Designing a minibinder against UPF0125 protein CK424_03755

The target was the UPF0125 protein CK424_03755 from Legionellaceae, or possibly one domain of it: MQKNTSELFCDLVYVPAGASPLVYSIPWSPQTTVADILNTSKIQQTHPETDTLAVGIFGRCVQRDTPVKPGDRIELYRPLLIDPKEKRRQIAKHK

The starting binder was a helical miniprotein of 84 residues: SPESEEEYQRRKREFAEIVRRLLRVAAEERGEEEADPAVRAKLTVLFSTLVAQGVSPEEAFNILAEALPEILREIDEEAAAAQQ

The predicted pose of the binder on its target:
Amino acid sequence: MQKNTSELFCDLVYVPAGASPLVYSIPWSPQTTVADILNTSKIQQTHPETDTLAVGIFGRCVQRDTPVKPGDRIELYRPLLIDPKEKRRQIAKHK
Amino acid sequence: SPESEEEYQRRKREFAEIVRRLLRVAAEERGEEEADPAVRAKLTVLFSTLVAQGVSPEEAFNILAEALPEILREIDEEAAAAQQ
């Protein structure tokens, strides 16, 4: 009889162009990597553009083989323009 | 070099504090006590995107705070379109 007591999770968040945020709560276990979180979410099946996006944890870019900690928020980053005026326009529309 | 546990905890704490400030401003803009989940998710991702691109956390906060009315309007429009 199993005694699974895992209550630990990681979040995955992605905001597609012109759409509402996608938020996933993925169970965490020892040795879980960013790649494992991405695979479990199946986000690449619904949003294949995510295959090439940078990924990070609390605003720091990381590698997909990076181990995650319980409570980490894994983020998929869409590129933004560098021009300050364009950054504000891009951010407001976040396409 | 790898981030130490102490550095990670400090970064996480500083990140959370700035996001909390952004969310408080957003809630006040709408006359609410707390930002709703969509606002929370979008502002947090936008903030982390800017920081990941090398914008200082303080400048990222300023950019988002200045753009906040437009960001909130876009969120409302996205929600309305999703109901159509």

All structures and changes in binding described here were predicted by computation, not measured.

The site had two main parts. Binder helix 1 lay against target loops, gathering Tyr8, Lys12 and Phe15 around target Phe58, while binder Arg11 hydrogen-bonded to the backbone of target Ile57 and Phe58. Nearby, binder Glu3 and Glu5 formed salt bridges with target Arg60 and Lys69, respectively. Binder helix 2 crossed a largely nonpolar surface that included target Val13, Val15, Pro21, Tyr77 and Leu80, along with the charged Arg73. Helix 3 touched target Gly18 and Ala19 through binder Glu78.

Each design was made from, and compared with, the best one so far, called the parent. All swaps refer to the binder.

1. The reading on Glu3→Leu/Glu74→Lys was a large predicted loss in affinity. In the binder's N-terminal loop, Leu3 still lay against target Arg60 but could not form glutamate's salt bridge. Binder Arg11 also lost its backbone hydrogen bonds and its contact with that arginine, while position 74, in helix 3, had no steady contact before or after. Glu3 may have served to offset the repulsion between the neighboring arginines. The starting design remained the parent.

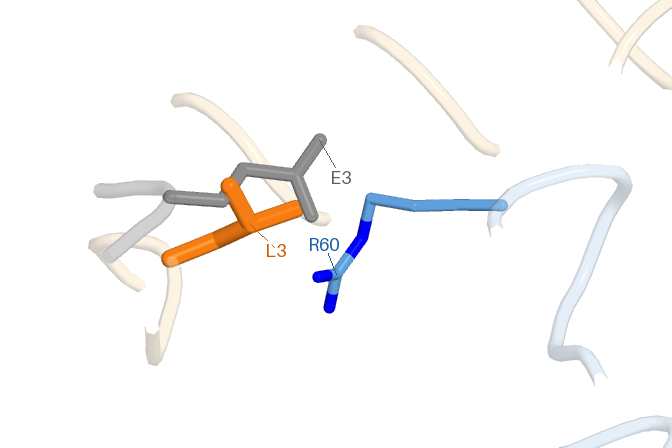
The Glu3→Leu swap beside target Arg60, with the old side chain in gray, the new one in orange and the target's residues in blue. These views use one predicted model apiece and draw its polar contacts as dashes; some don't hold up in repeat predictions, and the text doesn't count them.

2. With Arg11→Asp/Lys12→Met, the binder was predicted to hold the target far less firmly. In the parent, these helix 1 residues had hydrogen-bonded to the target backbone and leaned on target Phe58, respectively. The variant could not be placed on the target with confidence, so its contacts were unknown, although a short, acidic aspartate would not be expected to replace arginine as a hydrogen-bond donor.

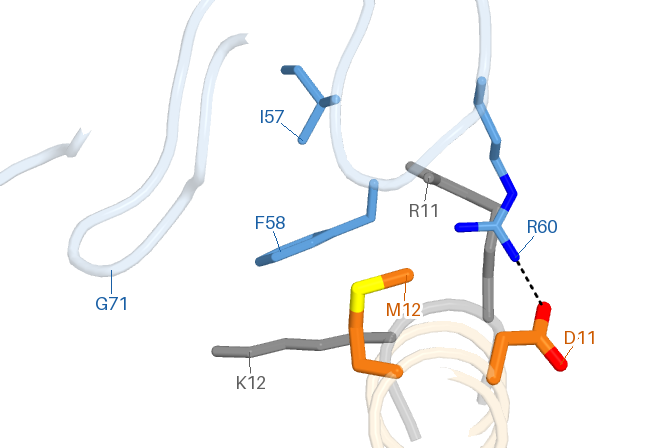
The Arg11→Asp/Lys12→Met swaps with target Ile57, Phe58, Arg60 and Gly71.

3. The pair Glu3→Trp/Gln53→Tyr was classed by prediction as affinity-reducing. In helix 2, Tyr53 kept glutamine's contact with target Leu80, reached Pro79 and hydrogen-bonded to the backbone of target Arg78. Binder Trp3 covered target Ile57 and Arg60, but the salt bridge was gone, as was the bond from binder Arg11 to target Ile57. The added packing apparently did not repay the damage to this polar network.

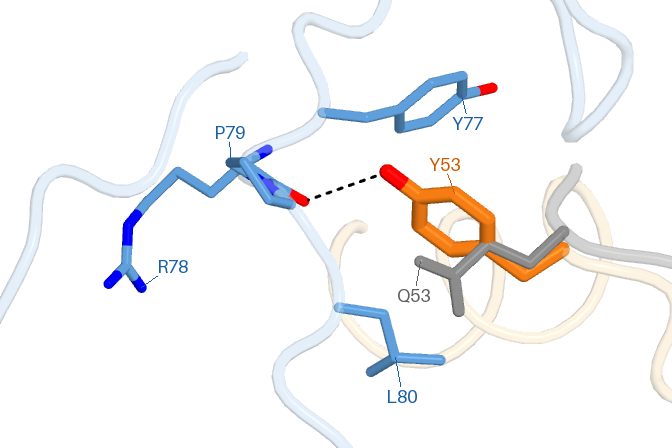
The Gln53→Tyr swap with target Tyr77, Arg78, Pro79 and Leu80.

4. The Lys12→Ile/Glu74→Phe variant underperformed the parent in modelled binding. Ile12 rested on target Phe58 as lysine had, and Phe74 gained a contact with target Lys95, while binder Glu78 lost touch with target Ala19. These small changes did not clearly explain the decline.

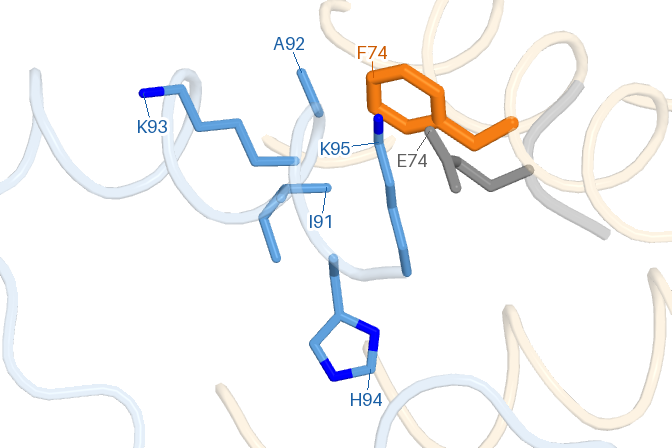
The Glu74→Phe swap with the target segment from Ile91 to Lys95.

5. For Lys42→Phe/Glu70→Tyr, the prediction read as a large loss in affinity. Phe42, in helix 2, kept lysine's contact with target Val15 and added Pro21, whereas position 70, in helix 3, had no steady partner in either form. The binder shifted, and its Glu74 gained a salt bridge to target Lys87 while its Glu78 left target Ala19. The new contacts looked favorable in themselves, so the cause was uncertain.

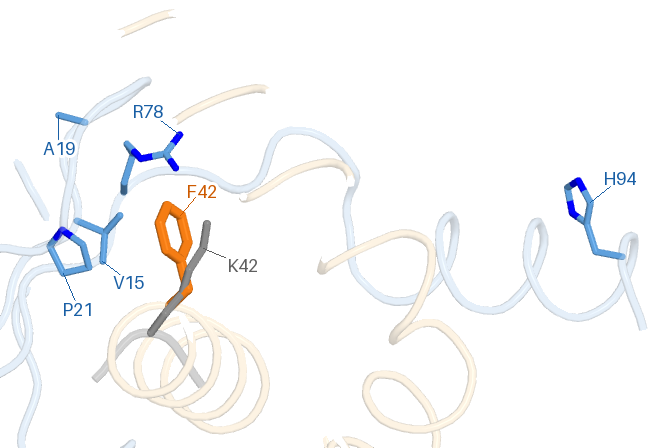
The Lys42→Phe swap with target Val15, Ala19, Pro21, Arg78 and His94.

6. With Lys12→Gln/Ser48→Asn, the binder was expected to hold the target much less firmly. Gln12 preserved the contact with target Phe58. In helix 2, Ser48 had sat against target Tyr77, but Asn48 instead met target Gly59 and Glu75, hydrogen-bonding to the latter, and the binder moved. Asparagine may have been too large for this position, although the swap at 12 could also have contributed.

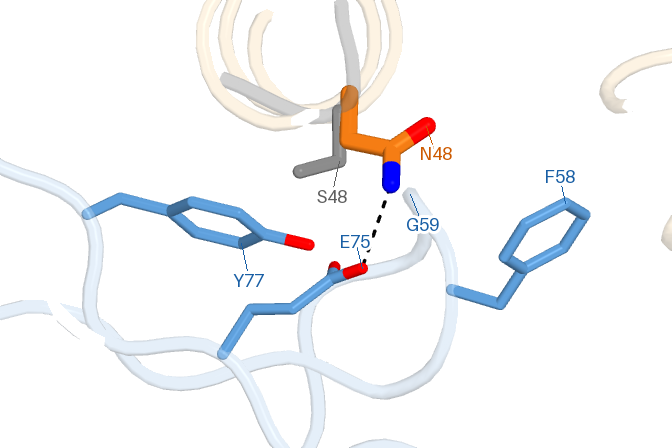
The Ser48→Asn swap with target Phe58, Gly59, Glu75 and Tyr77.

7. The computed verdict on Arg11→Trp/Gln53→Trp was affinity-reducing. Trp11 packed against target Phe58 and Arg60 and kept the hydrogen bond to the Phe58 backbone, but not that to Ile57, consistent with indole's more limited capacity as a donor. Target Arg60 exchanged binder Glu3 for Glu7 as its salt-bridge partner. Binder Trp53, for all its bulk, reached only target Leu80, as glutamine had.

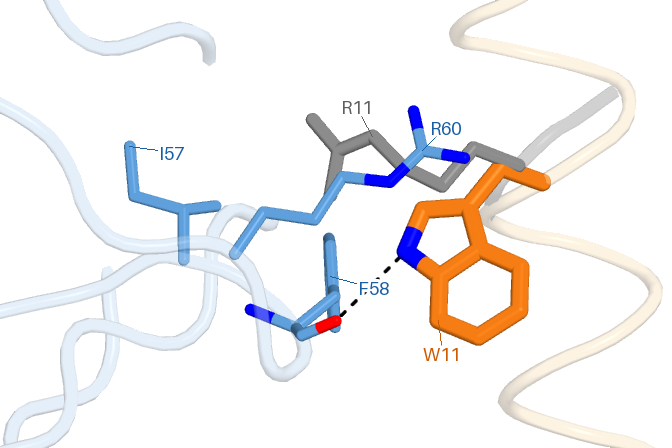
The Arg11→Trp swap with target Ile57, Phe58 and Arg60.

8. The Glu5→Gln/Arg11→Lys variant fell far short of the parent in predicted binding. Neutral Gln5, in helix 1, gave up the salt bridge and only grazed target Lys69. Binder Lys11 made no lasting contact, and binder Glu3 lost its bridge to target Arg60. Positive charge alone seemed insufficient at position 11, perhaps because engaging the target backbone required arginine's reach and its flat guanidinium group.

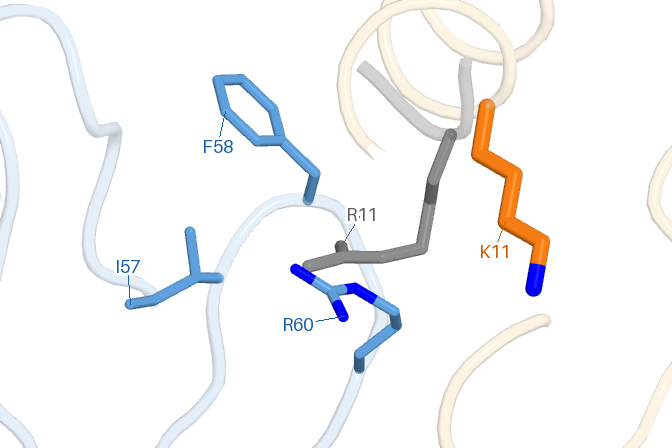
The Arg11→Lys swap with target Ile57, Phe58 and Arg60.

9. The reading on Glu3→Pro/Glu74→Tyr was a steep drop in expected affinity. Pro3 lost both the packing and the salt bridge with target Arg60, and Tyr74 merely brushed target Lys95. New hydrogen bonds formed toward the target's C-terminus, but binder Lys42 came close to the like-charged target Arg78. As in designs 1 and 3, removal of the acid at position 3 was a plausible cause.

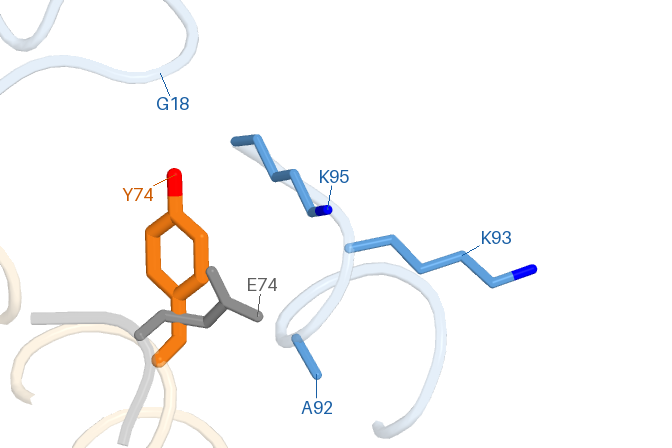
The Glu74→Tyr swap with target Gly18, Ala92, Lys93 and Lys95.

10. With Arg11→Thr/Leu46→His, the modelled binder held the target far less firmly. His46, in helix 2, reached target Leu80, where leucine had made no steady contact. Thr11, probably too short to bond as arginine had, scarcely met target Phe58. The binder shifted, losing the bridge from its Glu3 to target Arg60 and the contact of its Thr44 with target Arg73.

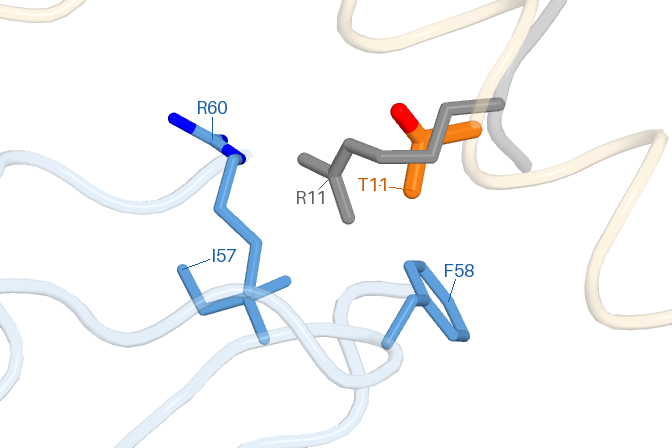
The Arg11→Thr swap with target Ile57, Phe58 and Arg60.

11. The pair Ala41→Glu/Ala79→Glu was classed by prediction as affinity-enhancing. In helix 2, Ala41 had touched only target Pro21; Glu41 also reached Val23 and formed a salt bridge with Arg73, both on target strands. The binder settled differently, giving up contacts with target Val13 and Ala19, among others. Position 79, in helix 3, had no steady contact before or after, making Glu41 the likelier contributor, though it was not tested alone. Its methylene groups could cover nonpolar surface while its carboxylate met the arginine. This design became the parent, and both swaps were carried forward.

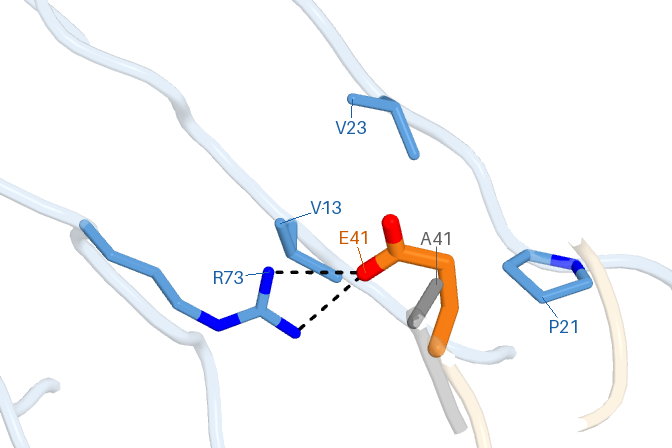
The Ala41→Glu swap with target Val13, Pro21, Val23 and Arg73.

12. The Phe15→Leu/Glu41→Tyr variant roughly paralleled the new parent in computed binding. Leu15, in helix 1, only skimmed target Phe58 and Gly59, against which phenylalanine had packed. Tyr41 lacked the salt bridge to target Arg73 but covered target Val13 as well as Pro21 and Val23. Broader packing at 41 may have balanced the losses, suggesting that charge was not the only way to use this position. Neither swap was kept.

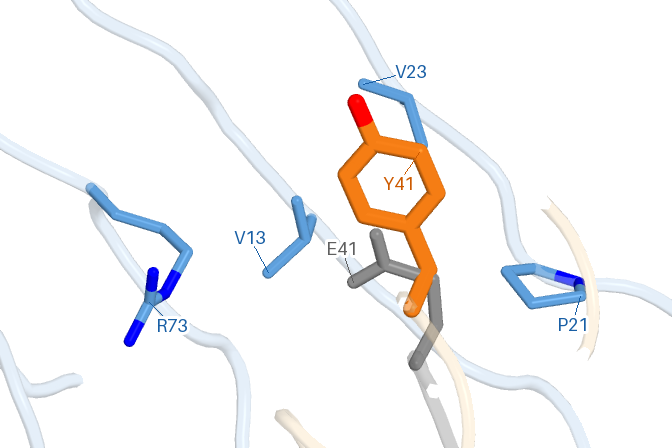
The Glu41→Tyr swap with target Val13, Pro21, Val23 and Arg73.

13. For Glu5→Asp/Arg11→Leu, the prediction read as a loss in affinity. Asp5 maintained the salt bridge with target Lys69, which pointed to position 11 as the more probable cause. Leu11 still touched target Arg60, but its hydrocarbon side chain could not hydrogen-bond to the loop backbone. The binder moved, and its Glu3 parted from target Arg60.

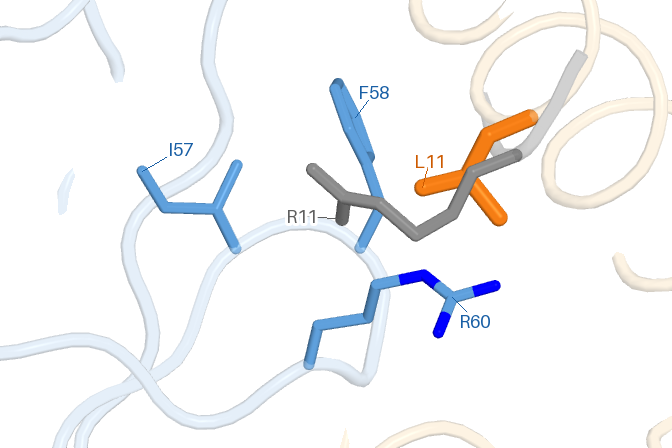
The Arg11→Leu swap with target Ile57, Phe58 and Arg60.

14. With Glu41→Ala/Ser48→Asn, the binder was predicted to hold the target much less firmly. The return to alanine removed the contact with target Val23 and the bridge to Arg73. In this parent, binder Ser48 already hydrogen-bonded to target Glu75; Asn48 kept that bond but packed against target Gly59 and Glu75 in place of Tyr77. The result agreed with designs 6 and 11, although the cost could not be divided between the swaps.

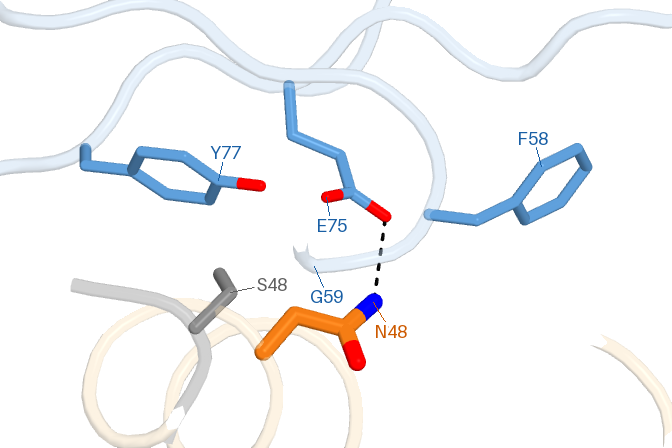
The Ser48→Asn swap among target Phe58, Gly59, Glu75 and Tyr77.

15. The computed verdict on Glu5→Gln/Arg11→Val was affinity-reducing. Gln5 again traded the salt bridge with target Lys69 for a glancing contact. Val11 lay against target Arg60 without arginine's hydrogen bonds, and binder Glu3 disengaged. That glutamate had lost its salt bridge in every confidently placed variant lacking Arg11, suggesting that the two binder residues worked together.

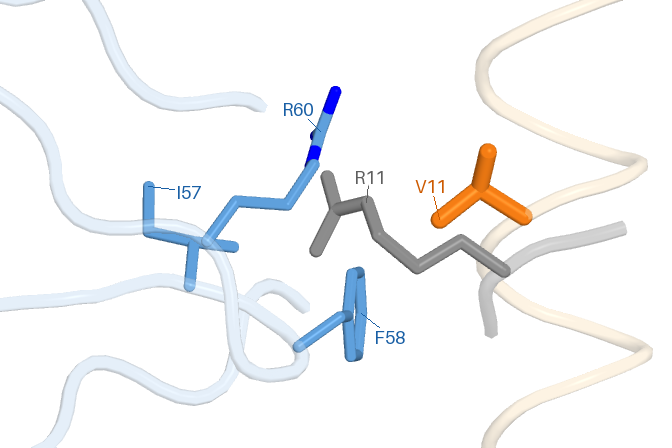
The Arg11→Val swap with target Ile57, Phe58 and Arg60.

16. The Ser48→Gly/Thr49→Ser variant outperformed the parent in predicted binding. Gly48 gave up serine's hydrogen bond to target Glu75 and bonded through its own backbone to target Tyr77. Binder Ser49 rested on that same tyrosine, whereas threonine had touched target Leu80. The binder shifted, and its Val45 gained contacts with target Val13, Glu75 and Tyr77. The smaller side chains probably let helix 2 sit closer, outweighing the usual cost of glycine in a helix. Neither swap could be credited alone, and both were kept.

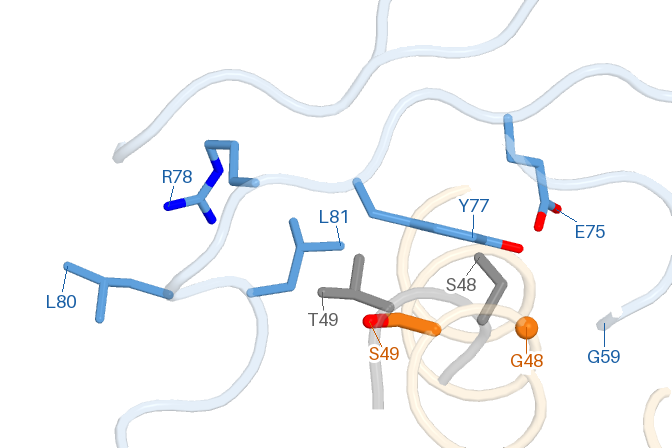
The Ser48→Gly/Thr49→Ser swaps with target Gly59, Glu75, Tyr77, Arg78, Leu80 and Leu81.

The best design overall was design 16, which differed from the start by Ala41→Glu/Ser48→Gly/Thr49→Ser/Ala79→Glu. It was predicted to bind far better than the starting design, and its confidently modelled interface also included a salt bridge from binder Glu70 to target Arg89.

Its sequence was: SPESEEEYQRRKREFAEIVRRLLRVAAEERGEEEADPAVREKLTVLFGSLVAQGVSPEEAFNILAEALPEILREIDEEEAAAQQ

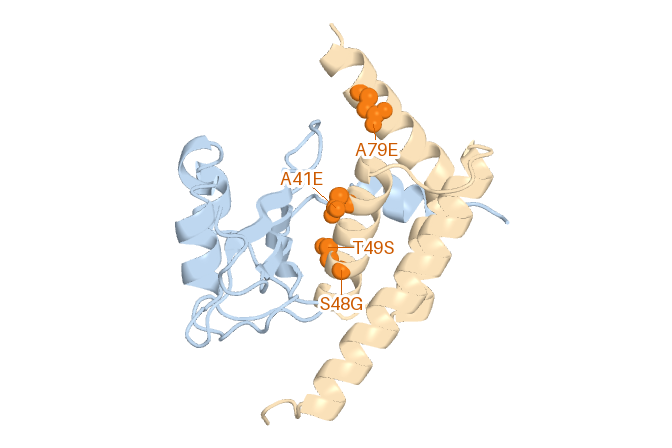
The whole final complex, with the target in pale blue, the binder in pale orange and the side chains that differ from the start as orange spheres.

At the target loop from Ile57 to Arg60, the predictions favored keeping a polar arrangement on the binder: arginine at 11 to hydrogen-bond to the backbone, and glutamate at 3 to pair with target Arg60. Every design that replaced either fared worse, though each also carried a second swap. The best design also retained an acid at 5 for target Lys69, and binder Tyr8, Lys12 and Phe15 around target Phe58.

Along binder helix 2, the predictions favored a side chain at 41 long enough to reach target Val23, either glutamate, which also paired with target Arg73, or possibly tyrosine. They favored small residues facing target Tyr77, namely glycine at 48 together with serine at 49, with binder Val45 supplying nonpolar packing nearby. They disfavored designs with asparagine at 48 or with new aromatic residues at 42, 53, 70 or 74. On this target, predicted binding appeared to benefit more from paired charges and a close fit of helix 2 than from added bulk.